Q: The target is a Myb-like domain-containing protein from Pentapetalae, possibly just one domain of it.

Target sequence: MASMSSHGSGTWTVTQNKAFEKALAVYDQDTPDRWLNVAKAVGGKTAEEVKRHYALLVEDVKFIESGQVPFPYRTSGGGNQG

Starting minibinder: NQIEQIEAEIEELLKTIKSDKAKIILKILQKKVEKVKKSDASEQKEQKLVKIAERYIKYVKAAN

Structure prediction before any mutation:
């Protein structure tokens, strides 16, 4: 369909996500070049898109801060939800 | 005191954790800890950080 306009729109492949996570572990300081370097490592995404993707990751991390962990946790406190 | 213990645990985990996602989460926590230390935060703010850090560490260990 409109392939030239969907580049970096909001869908991320498994490969792009793996590259993103790897690049973030390397470029971990808030330098002017941080997001450009991450984007170069990911491929197919702009610096703005990778910065937005990081912001979404940070939002997901908020569940950890609240104690609402999507991965297994020890018990559900005797509730039937776990 | 507790903040220093958390910093030490983060550094130890970063040496042993292989998952890039887990490393990113630990580094997010590490920056939060640095900010609190540098700001001469109140004891209440430090205790809140300790609770958050325990959750991050638990999550990272479960994901490892």
């Amino acid at each position: 369909m409109a392939s030239m306009s969907s580049h970096g729109s909001g869908t991320w492949t498994v490969t792009q996500n793996k590259a993103f996570e790897k690049a973030l572990a390397v470029y971990d300081q808030d330098t002017p070049d941080r997001w450009l370097n991450v984007a170069k490592a990911v491929g197919g995404k702009t610096a703005e898109e990778v910065k937005r993707h990081y912001a979404l990751l940070v939002e997901d991390v908020k569940f950890i801060e609240s104690g609402q962990v999507p991965f297994p946790y020890r018990t559900s406190g005797g509730g039937n939800q776990g | 005191n507790q903040i220093e213990q958390i910093e030490a645990e983060i550094e130890e985990l970063l040496k042993t954790i292989k998952s890039d996602k887990a490393k990113i989460i630990l580094k997010i926590l590490q920056k939060k800890v640095e900010k609190v230390k540098k700001s001469d935060a109140s004891e209440q703010k430090e205790q809140k950080l300790v609770k958050i850090a325990e959750r991050y560490i638990k999550y990272v260990k479960a994901a490892n």

A: All structures and outcomes here come from a structure prediction model, with no binding measurements behind them.

Q: What does the first step, I25K/K27N/Y56H/Y59I, do to the binder?

A: It ranks far worse than the start, which remains the parent. Binder I25 and Y56 originally cover target V61 and I64, Y59 lies against I64 and the V69 to F71 loop, and K27 pairs with target D28. The variant cannot be placed reliably, perhaps because it disrupts both a hydrophobic patch and a salt bridge.

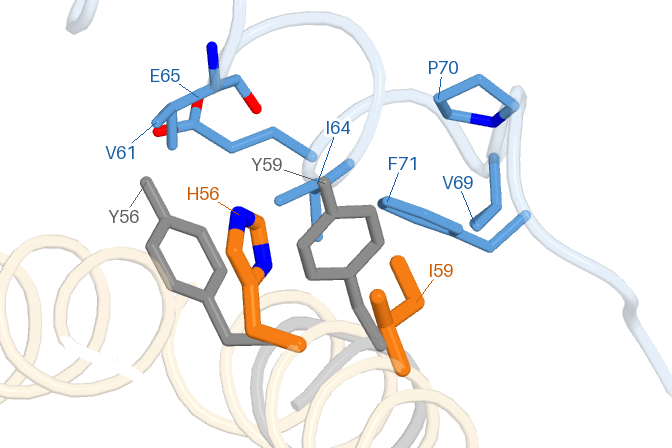
Y59I and Y56H overlaid on the parent's pose near target V61, I64, E65 and P70, with old side chains gray, new ones orange and target residues blue. These views use one predicted model apiece and draw its polar contacts as dashes; some don't hold up in repeat predictions, and the text doesn't count them.

Q: What about D20P/R55E?

A: It underperforms in silico and is dropped. In the parent, D20 touches target E21 and K22, while R55 hydrogen-bonds to the backbone of target E65. The variant's placement is uncertain. Proline may constrain helix 2, and glutamate may be repelled by target E65.

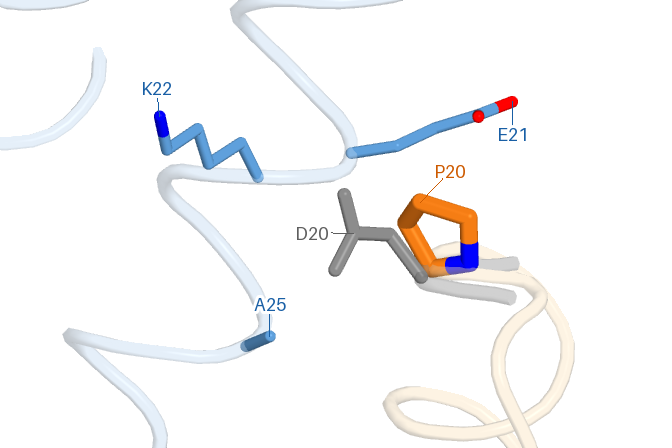
D20P overlaid on the parent's pose beside target E21, K22 and A25.

Q: And E7Q/K21R/L49F/R55N?

A: This ranks better and becomes the parent. Binder K21 only grazes target E21, whereas R21 forms salt bridges with E21 and D60, a job suited to arginine's broad charged tip. N55 keeps the hydrogen bond to the target's E65 backbone, and binder positions 7 and 49 make no lasting contact. The new bridges are a plausible cause, though no substitution is isolated.

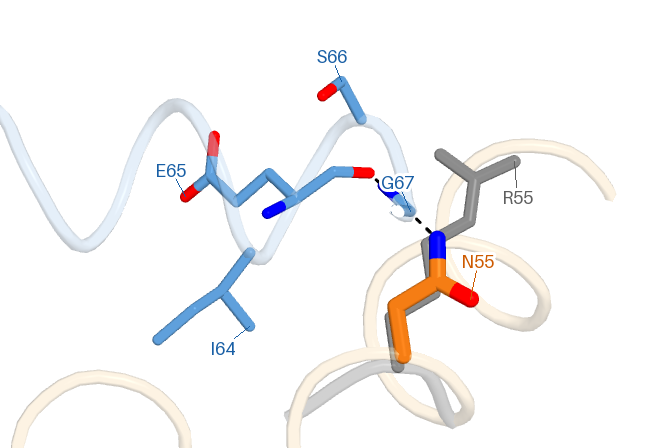
R55N beside target I64, E65, S66 and G67.

Q: How does I25W/K32Y fare?

A: It comes out far behind in the prediction. The parent's I25 rests against target I64, and its K32 pairs with target E65. No dependable arrangement emerges for the variant. Tryptophan may be too bulky for that space, and tyrosine cannot replace the positive charge.

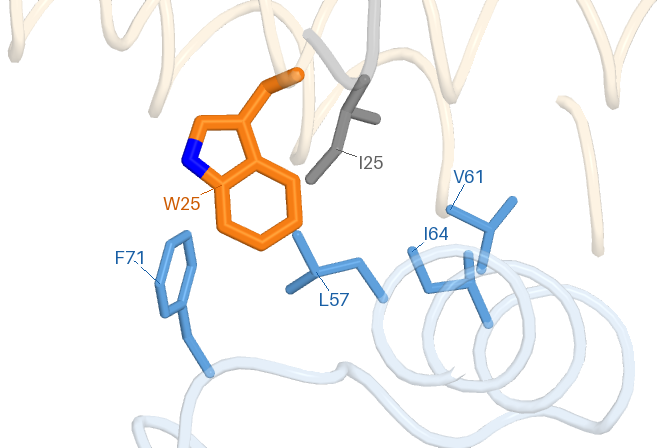
I25W among target L57, V61, I64 and F71.

Q: What happens with I52N/Y56K?

A: The design is far less likely to bind, by the model. On helix 3 of the parent, I52 leans on target E65, while Y56 covers target V61 and I64 and hydrogen-bonds to E65. The new contacts are unresolved, but asparagine and lysine probably make a poor cover for this partly nonpolar surface.

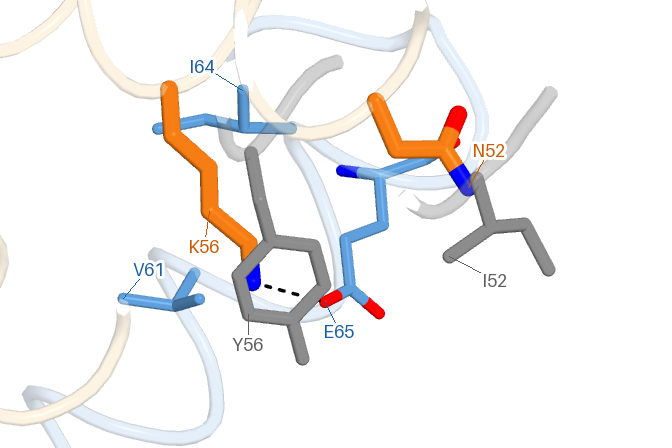
Y56K and I52N opposite target V61, I64 and E65.

Q: Where does K27R/N55T land?

A: It ranks worse, so the parent stays. Binder K27 pairs with target D28 and hydrogen-bonds to the A25 backbone, while N55 bonds to the backbone of target E65. The variant has no trustworthy pose despite keeping the charge and polarity, suggesting that side-chain geometry matters at one or both sites.

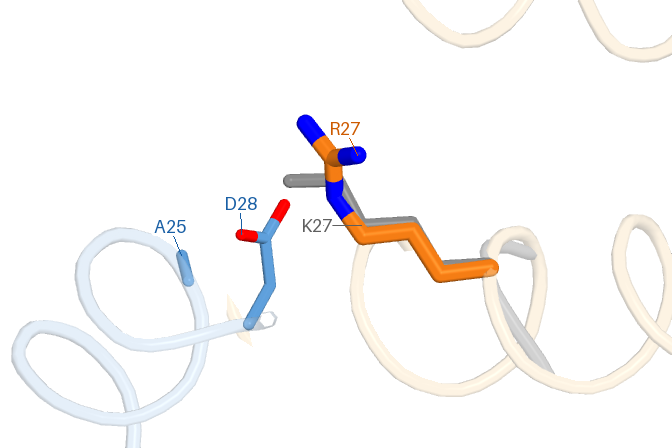
K27R overlaid on the parent's pose near target A25 and D28.

Q: What does I24V/Y59F do?

A: It ranks about the same and is not kept. Valine meets target E21 and L24 as isoleucine does. F59 still touches target I64, trading P70 for F71, so the tyrosine hydroxyl seems dispensable. Binder K27 now rests against target A25 but loses its hydrogen bond there.

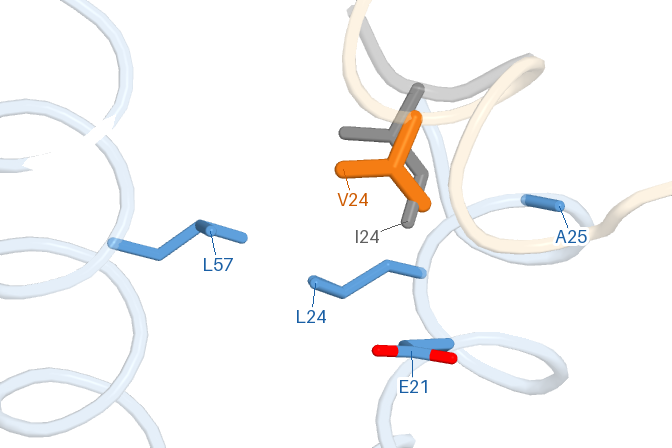
I24V beside target E21, L24, A25 and L57.

Q: And R21N/I52R/Y56N/Y59E?

A: It underperforms by a wide margin in silico. The substitutions remove the arginine bridging target E21 and D60, along with the helix 3 side chains covering target V61, I64, E65 and P70. The model cannot settle on a placement, and either loss could be responsible.

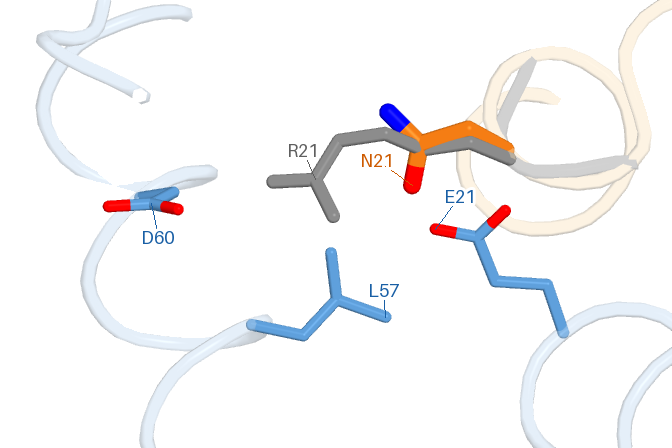
R21N overlaid on the parent's pose near target E21, L57 and D60.

Q: How about R21Q/I28L?

A: That comes out behind in the prediction. Glutamine lacks the charge for R21's salt bridges to target E21 and D60, while binder I28 only skims target Y54 and V61. The lost charge is the likelier explanation, but the variant's pose is uncertain and leucine may contribute.

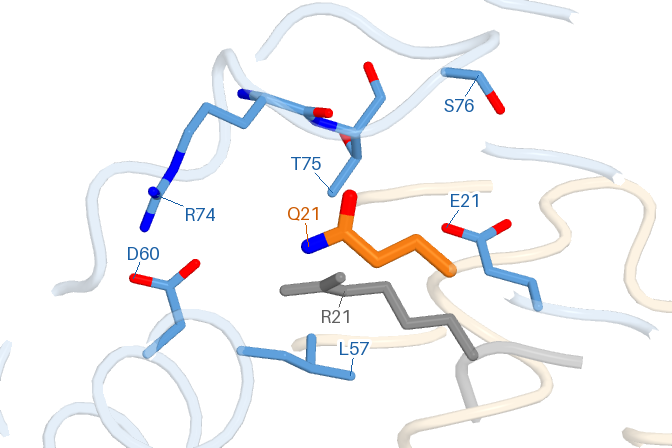
R21Q with target E21, L57, D60 and R74 to S76.

Q: What comes of Q2E/Q5R?

A: It ranks roughly level, leaving the parent in place. Both positions lie on binder helix 1 and have no consistent contact with the target before or after, which fits the result.

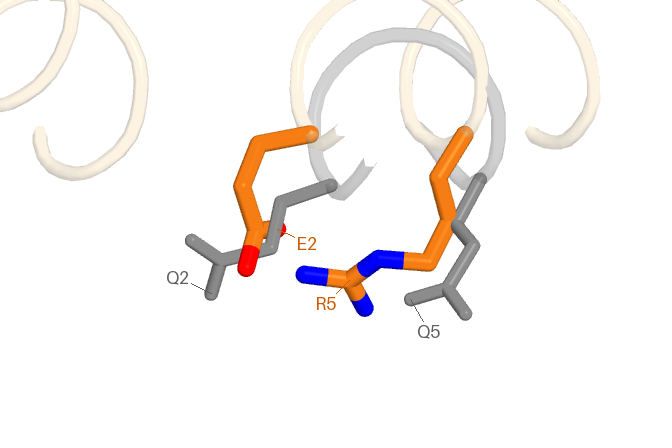
Q2E and Q5R, with no target residue close enough to draw.

Q: And Q2E/Q7E/T16I/I24V?

A: It performs about equally in silico and is set aside. The helix 1 substitutions make no stable contact. V24 keeps target L24 and exchanges E21 for A25, which binder K27 also leans on. Binder I25 and N55 lose touch with target I64 and G67, respectively, at no apparent net cost.

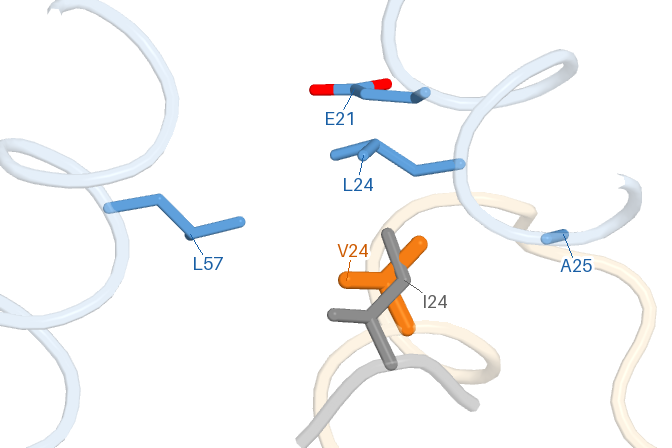
I24V near target E21, L24, A25 and L57.

Q: What about I24V/Q30R?

A: It outperforms the parent in silico and replaces it. V24 again sits against target L24 and A25. Binder Q30 has no regular partner, but the longer, positive R30 forms a salt bridge with target D28. Since I24V appears in two level steps, the arginine may be what helps, although it is never tried alone.

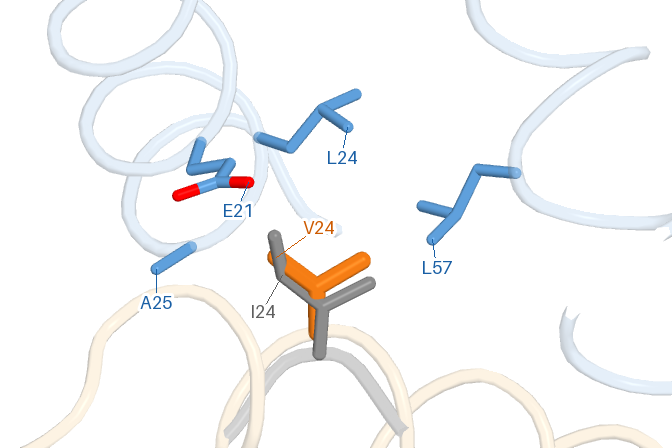
I24V facing target E21, L24, A25 and L57.

Q: How does R21K/K58R compare?

A: It ranks about the same and is not carried forward. K21 keeps the salt bridge to target D60 and touches E21 and L57, but no longer pairs with E21's charge. Binder position 58 stays out of the interface. Gains elsewhere may compensate: binder K31 pairs with target D30, and Y56 reaches target I64.

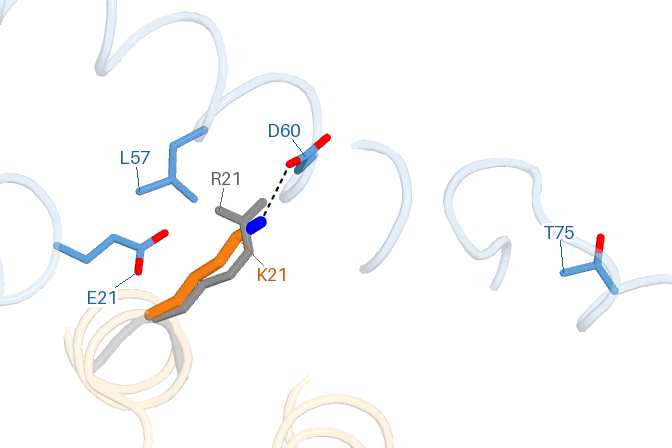
R21K beside target E21, L57, D60 and T75.

Q: And R21K/I52W/Y56E/Y59W?

A: This is far less likely to bind, by the model. The binder shifts, with W52 meeting target V61, K62 and F63, and E56 and W59 turning to target R74. The salt bridges from binder positions 21 and 32 vanish, as does Y56's hydrogen bond to target E65. The new contacts apparently cannot make up for the old ones.

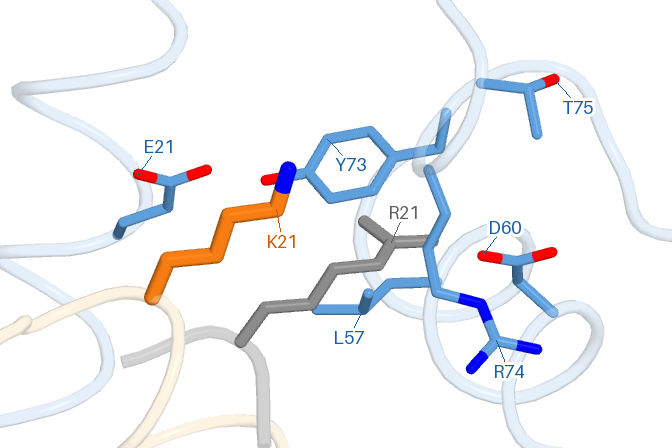
R21K with target E21, L57, D60 and Y73 to T75.

Q: What does D20Y/K23I give?

A: It comes out ahead in the prediction and is the new parent. Y20 touches target E21 and K22 as aspartate does, and I23, like the lysine, only brushes target A25. Removing a negative charge beside target E21 while adding a broad ring may help. Binder R30 loses its bridge to target D28, so that contact seems inessential here.

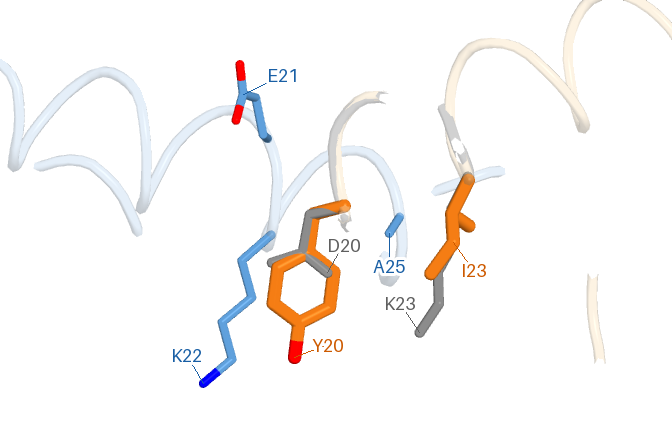
D20Y and K23I beside target E21, K22 and A25.

Q: What about K15R/K35A?

A: It ranks better, and both substitutions are kept. Neither position 15 on binder helix 1 nor position 35 on helix 2 holds a contact with the target, before or after. The contacts do not explain this gain.

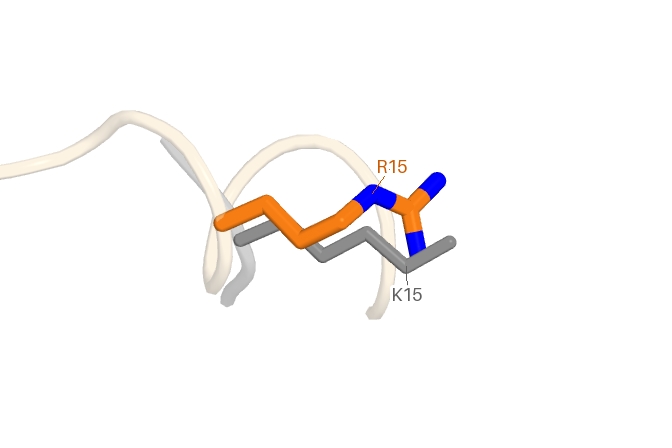
K15R, with no target residue near enough to show.

Q: How does Y20D/R21K do?

A: It ranks far worse. D20 still touches target E21 and K22. K21 keeps the bridge to target D60 and gains L57, but loses the E21 bridge and the P72 contact. R21K is tolerated earlier alongside K58R, so suspicion falls on swapping the ring for an acid beside target E21, or on the combination.

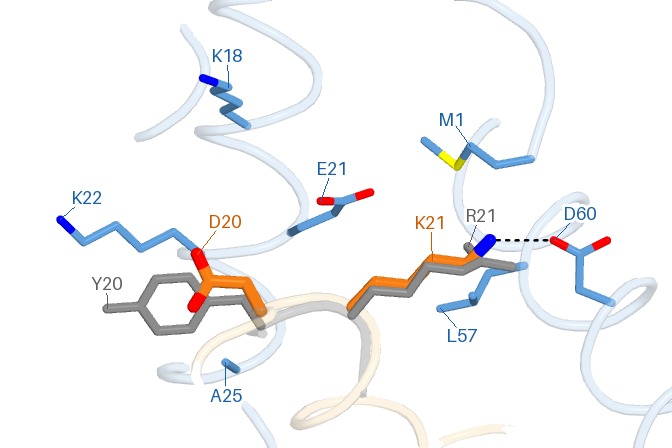
R21K and Y20D near target K18, E21, K22, L57 and D60.

Q: And R21E/K27L?

A: It falls far behind in the prediction. Glutamate puts a negative charge where R21 pairs with target E21 and D60, and leucine can reproduce neither K27's bridge to target D28 nor its hydrogen bond to A25. The complex is not reliably resolved, but repulsion and lost polar contacts are reasonable suspects.

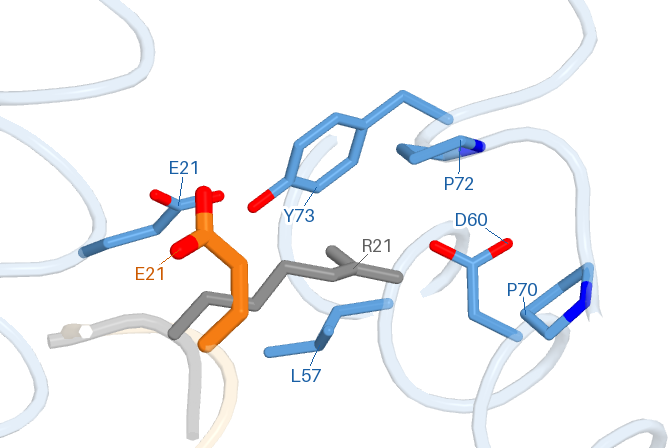
R21E overlaid on the parent's pose near target E21, L57, D60 and P72.

Q: What happens with V24I/N55Q?

A: It underperforms heavily in silico. I24 meets target E21 and L24 instead of L24 and A25. Q55 merely grazes target I64, giving up asparagine's contacts with G67 and the E65 backbone. Some nonpolar contacts appear elsewhere, but binder R21 loses its bridge to target D60, and K31 its bond to the D28 backbone. Earlier parents accommodate I24, so glutamine or the pairing may be the problem.

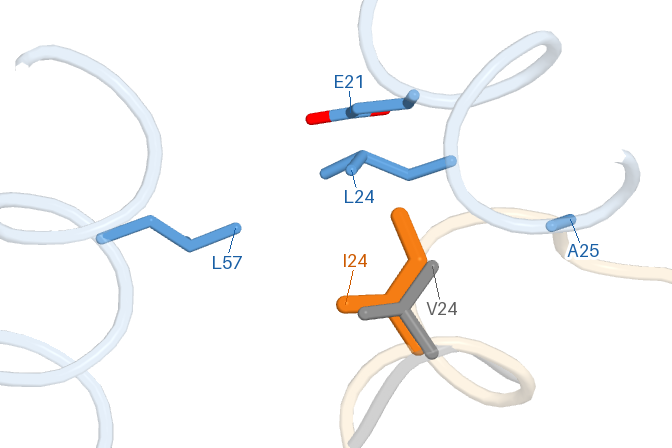
V24I beside target E21, L24, A25 and L57.

Q: Which design is best overall?

A: The one from the K15R/K35A step, which carries E7Q/K15R/D20Y/K21R/K23I/I24V/Q30R/K35A/L49F/R55N. It ranks far better than the start, and its interface is predicted with confidence.

Final sequence: NQIEQIQAEIEELLRTIKSYRAIVILKILRKKVEAVKKSDASEQKEQKFVKIAENYIKYVKAAN

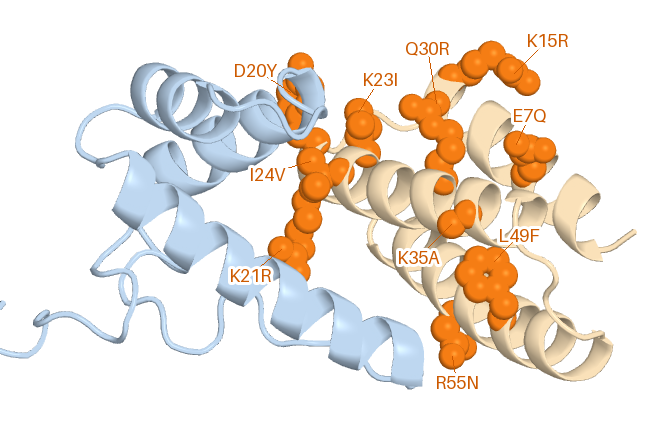
The whole final complex, with the target pale blue, the binder pale orange and side chains that differ from the start as orange spheres.

Q: What does this target want from a binder?

A: The predictions favor positive charges along helix 2 facing the target's acids: R21 for E21 and D60, K27 for D28, and K32 for E65. Binder K27 and K31 also hydrogen-bond to the target backbone at A25 and D28. Among these charges, the favored design places aromatic Y20 against target E21 and K22, compact V24 against L24 and A25, and I25 against I64.

On helix 3, the predictions favor I52 and Y56 over the target's V61 to E65 stretch, N55 at the E65 backbone, and a tyrosine or phenylalanine at 59 beside target I64 and the following loop.

They disfavor variants that remove the positive charge at binder positions 21, 27 or 32, put lysine or tryptophan at 25, replace Y56 with a more polar residue, or return aspartate to 20. Because every step combines substitutions, these preferences at single positions remain inferences.